# Changes to a minibinder against a Sphingobacterium tetratricopeptide repeat protein

The target was a tetratricopeptide repeat protein from Sphingobacterium: MVSNNRIEMADQRSTARLSINELMKQAKLLESEGKLEDAVKNYHTVIAKDKLHTAAYNRLMIVYHRQKMYKKELSTIKKALAAYENDLLKDQRKWKKLNGGSADLSQRLAKVLGLMQEDGLPRYEEPQVMAWRKRLGKIEQSIKKAKGVKT

The starting minibinder was: MSKTKFSQRFEIIMELLSIVEDALNKGLSEEETIRIAREYLEPVAESDPEIKEKAEEILREIRDFLRERR

Every structure and every shift in binding described here was computed, not measured.

1. We begin with I58L, which left predicted affinity about as it was. In the binder's third helix, isoleucine had only grazed target L109, V112 and L113, whereas leucine settled against them. Closer contact brought no clear benefit here, and the starting sequence remained the working design.

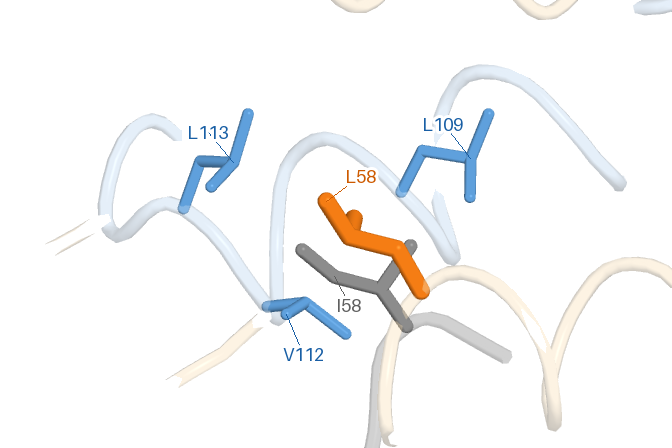
I58L beside target L109, V112 and L113, with the old side chain gray, the new one orange and target residues blue. Each close-up shows one of several predicted models, with close polar atoms joined by dashes; some don't hold up in repeat predictions, and the text doesn't count them.

2. Built into the first helix, I13V preserved modelled binding and was not adopted. The shorter valine kept target S106 and L109 but lost W95, A110 and L113, suggesting that this position could tolerate some trimming.

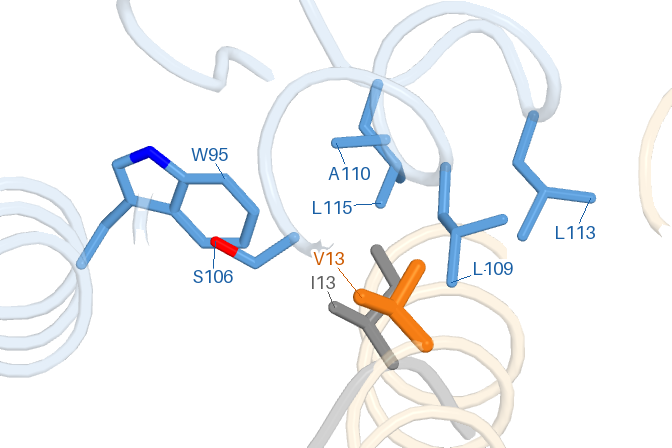
I13V among target W95, S106, L109, A110 and L113.

3. For L17E, the predicted consequence for complex formation was no real difference. This first-helix leucine had rested against target L105 and S106, while glutamate hydrogen-bonded to S106. A polar contact may have made up for lost hydrophobic packing. The working design kept leucine.

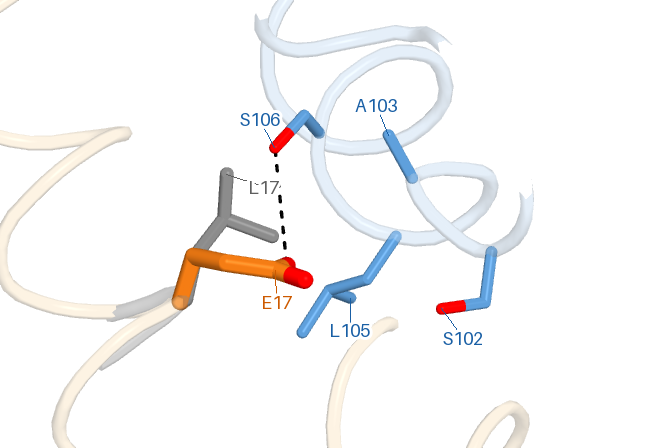
L17E near target S102, L105 and S106.

4. F65M improved predicted affinity and entered the working design. Both side chains leaned on target L105 from the third helix, so local contacts did not explain the gain. Far away, binder M1 and S2 engaged target D50, while binder K3 lost its salt bridge to target D87.

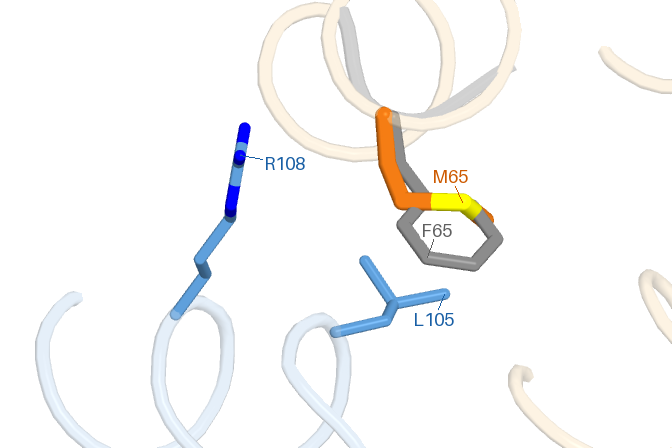
F65M near target L105 and R108, with the old binder laid onto the new pose.

5. Introduced together, F6L+F10Y loosened modelled binding and were dropped. In the first helix, F6 had nestled among target L88, D91, L115, P122, R123 and Y124, and F10 had met target D91, K94 and W95. The variant could not be placed reliably on the target, and neither change could be blamed alone.

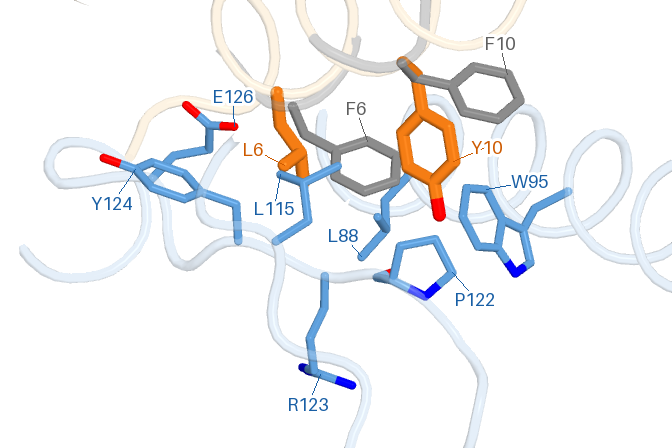
F6L+F10Y laid onto the earlier design's pose, near target L88, W95, L115, P122 and Y124.

6. With F6M, the computed result was a loss in binding, and phenylalanine stayed. Again the binder's placement was uncertain. Methionine is hydrophobic but flexible, so the site between target L88 and the P122 to Y124 loop probably preferred a broad, rigid ring.

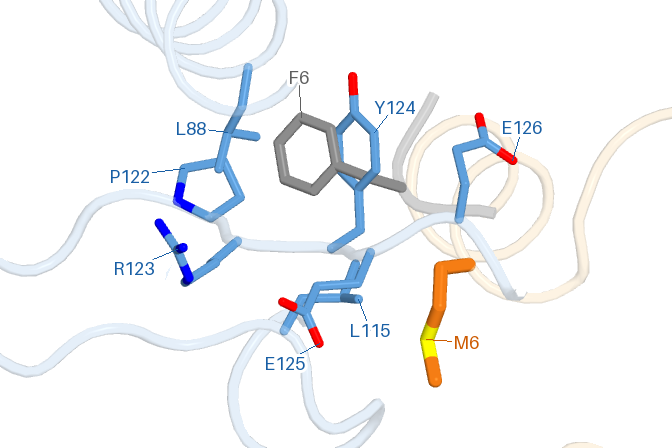
F6M among target L88, L115, P122, R123 and Y124.

7. R9W raised predicted affinity and was carried forward. The first-helix arginine had touched target L113 and L115 and hydrogen-bonded to the L113 backbone. Tryptophan gave up that bond, kept both leucines and reached target Y124. A large aromatic face plausibly suited this hydrophobic patch better than a charged group.

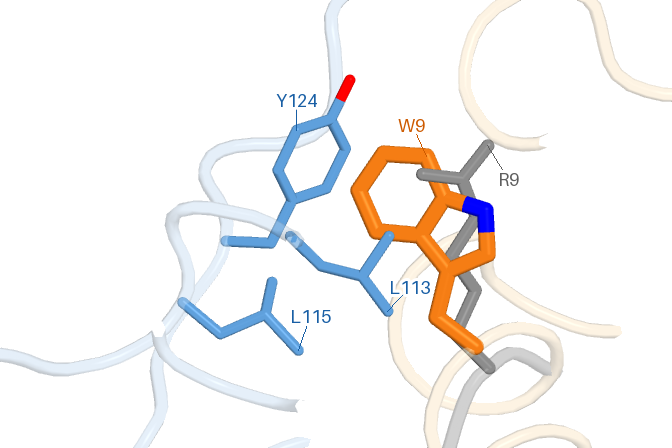
R9W beside target L113, L115 and Y124.

8. Placed in the working design, L17N left modelled binding much the same and was set aside. Leucine had contacted target L98 and L105, whereas asparagine only brushed L105 and S106. As with glutamate, hydrophobic packing at this position seemed dispensable.

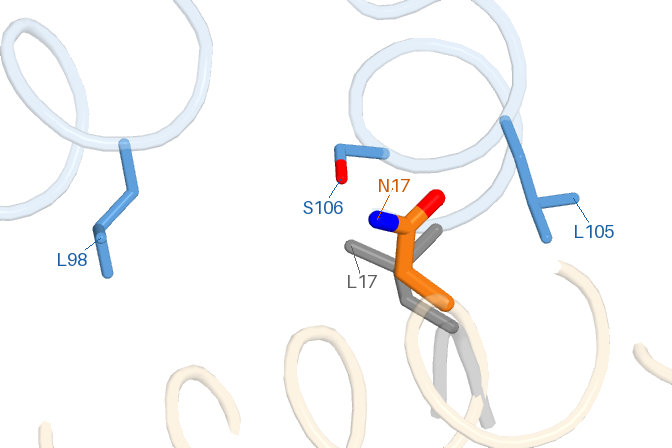
L17N near target L98, L105 and S106.

9. For F6I+L16I+I51W, the predicted consequence was a large loss, and none was kept. Binder F6 had filled its site beside target P122, first-helix L16 had met target L109, and third-helix I51 had skimmed target L113. No dependable bound arrangement emerged. Losing the F6 ring was a plausible cause, given F6M, but the other changes may have contributed.

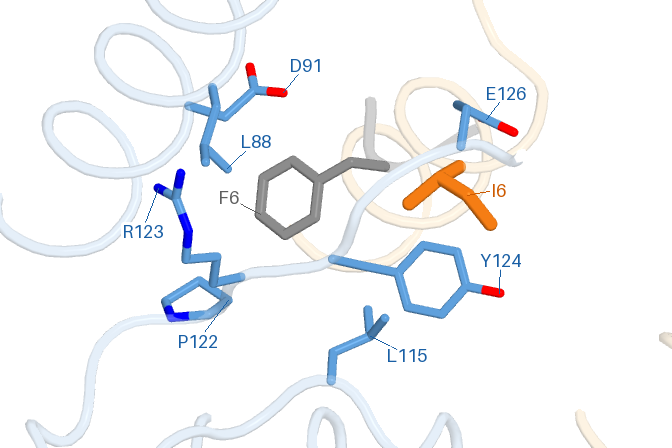
F6I among target L88, D91, L115, P122 and Y124.

10. M14I sharply weakened predicted affinity and was rejected. Methionine had reached from the first helix to target L98, which isoleucine scarcely touched. Binder F6 also lost its backbone hydrogen bond to target E126, and binder W9 lost target Y124. A shorter, branched side chain may have altered how the helix sat.

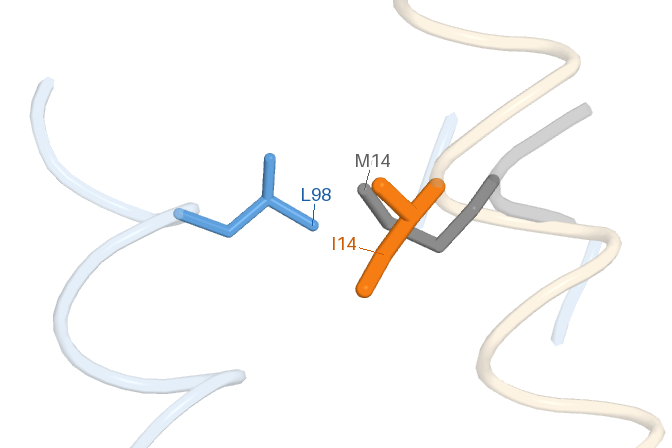
M14I beside target L98.

11. Engineered into the third helix, I58L+M65F greatly tightened modelled binding, and both were kept. L58 turned glancing contacts with target L109, V112 and L113 into close packing. The restored F65 kept target L105 and exchanged R108 for G101. Yet I58L had earlier been neutral, and methionine had been preferred at 65. This sequence differed from the first variant only by W9, suggesting that the changes depended on their background in a way the contacts did not explain.

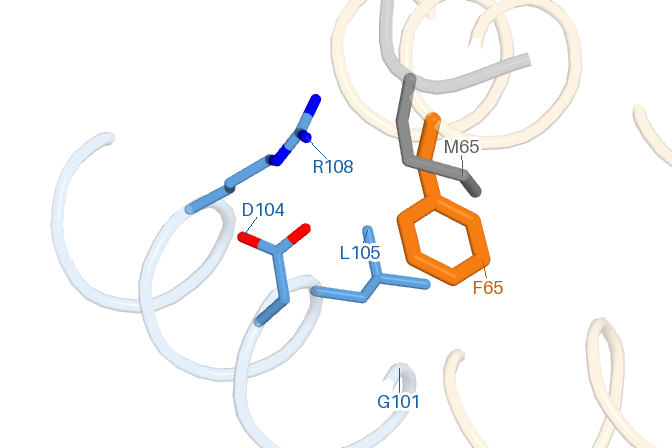
M65F near target G101, D104, L105 and R108.

12. The computed effect of M14I+E57D on complex formation was a large loss, so the working design stood. Binder position 14 still touched target L98, and position 57, in the third helix, still touched target V112. These contacts offered little explanation. M14I was suspect from its earlier result, but E57D was not tested alone.

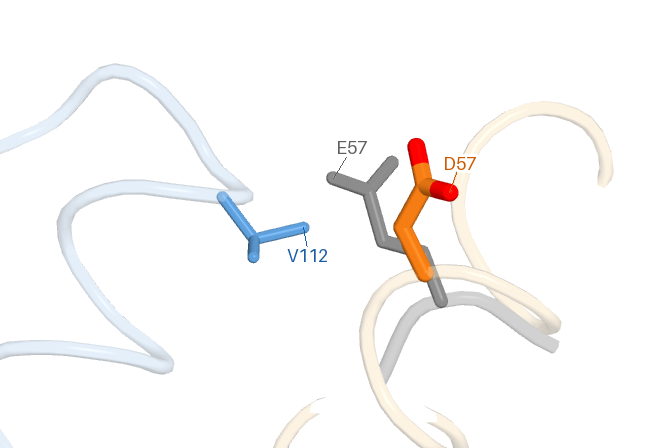
E57D beside target V112.

13. M1N+F10I+M14I left predicted affinity about level and was not adopted. At the binder's tip, asparagine retained target D50. Binder I10 kept target D91 and W95 while trading K94 for P122, and binder I14 still met target L98. Since M14I alone had been so costly, its companions may have compensated for it.

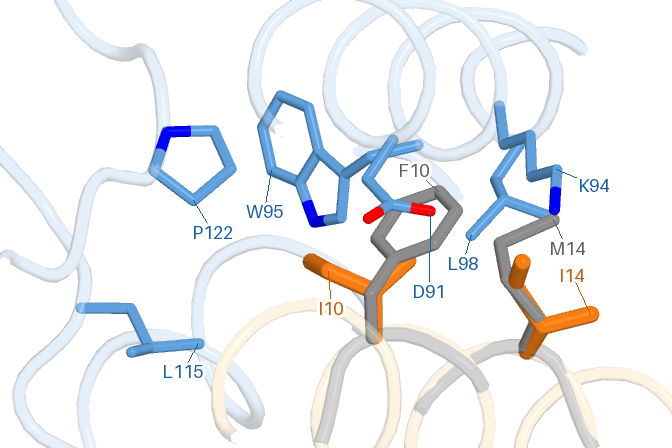
F10I+M14I near target D91, K94, W95, L98 and P122.

14. Introduced into the working design, M14S greatly loosened modelled binding and was discarded. Small, polar serine hardly reached target L98, where methionine had rested. Taken with the isoleucine variants, this suggested a preference for a long, flexible hydrophobic side chain.

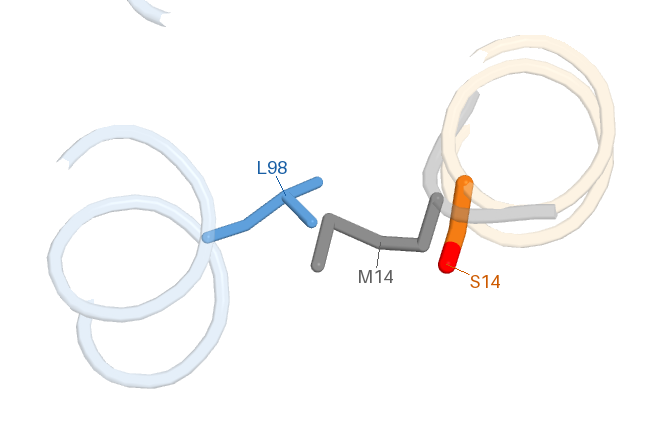
M14S beside target L98.

15. For S2K, the prediction was a loss in binding, and serine stayed. In the binder's opening loop, S2 had hydrogen-bonded to target D50 through both backbone and side chain, and had touched target L52. Lysine made no lasting contact. Although its charge complemented aspartate, the short hydroxyl side chain apparently fitted better.

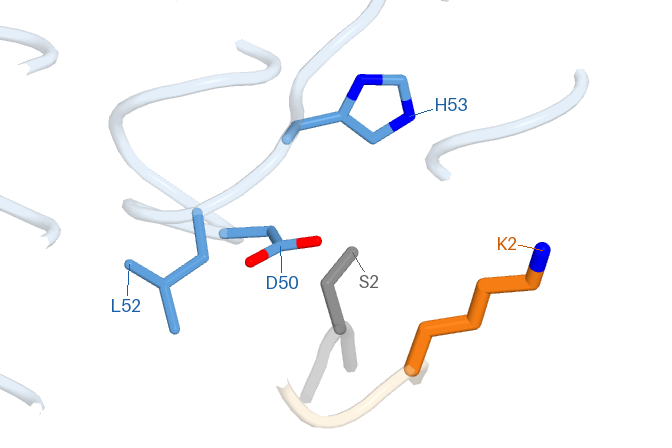
S2K near target D50, L52 and H53.

16. M1N+F10I+L17N improved predicted affinity and became the working design. Binder N1 kept target D50, and binder I10 again exchanged target K94 for P122. Binder N17 gave up leucine's packing against target L98 and L105, and hydrogen-bonded to target S106 and the S102 backbone. An amide suited those polar partners, but L17N alone had been neutral, so the credit belonged to the combination.

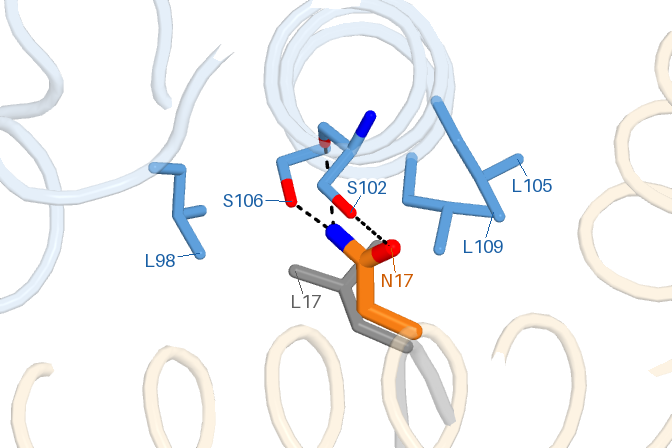
L17N among target L98, S102, L105, S106 and L109.

That variant was the best overall, with predicted binding far better than at the start. It carried M1N+R9W+F10I+L17N+I58L, with position 65 back at phenylalanine: NSKTKFSQWIEIIMELNSIVEDALNKGLSEEETIRIAREYLEPVAESDPEIKEKAEELLREIRDFLRERR

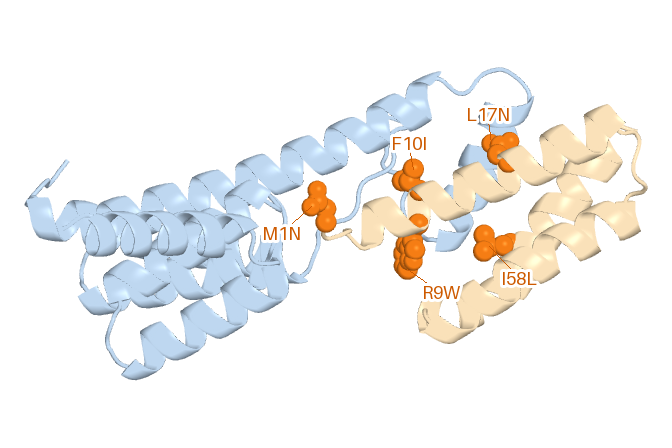
The final complex, with the target pale blue, the binder pale orange and side chains that differ from the start as orange spheres.

So what did this target want from a binder? Along the binder's first helix, the predictions favored phenylalanine at 6 between target L88 and the P122 loop, tryptophan at 9 against target L113 and L115, and methionine at 14 reaching target L98. Just before that helix, they favored serine at 2, hydrogen-bonded to target D50.

In the binder's third helix, they favored leucine at 58 against target L109, V112 and L113, paired with phenylalanine at 65 against target L105, once binder W9 was present. Isoleucine at binder position 10 and asparagines at 1 and 17 were favored as a group. Position 17 accepted hydrophobic or polar side chains, and position 13 tolerated valine.

The predictions argued against removing the binder's ring at 6, placing lysine at 2, or shortening the side chain at 14, although other changes could apparently offset isoleucine there. They also cautioned against assuming that a change would behave alike in every background.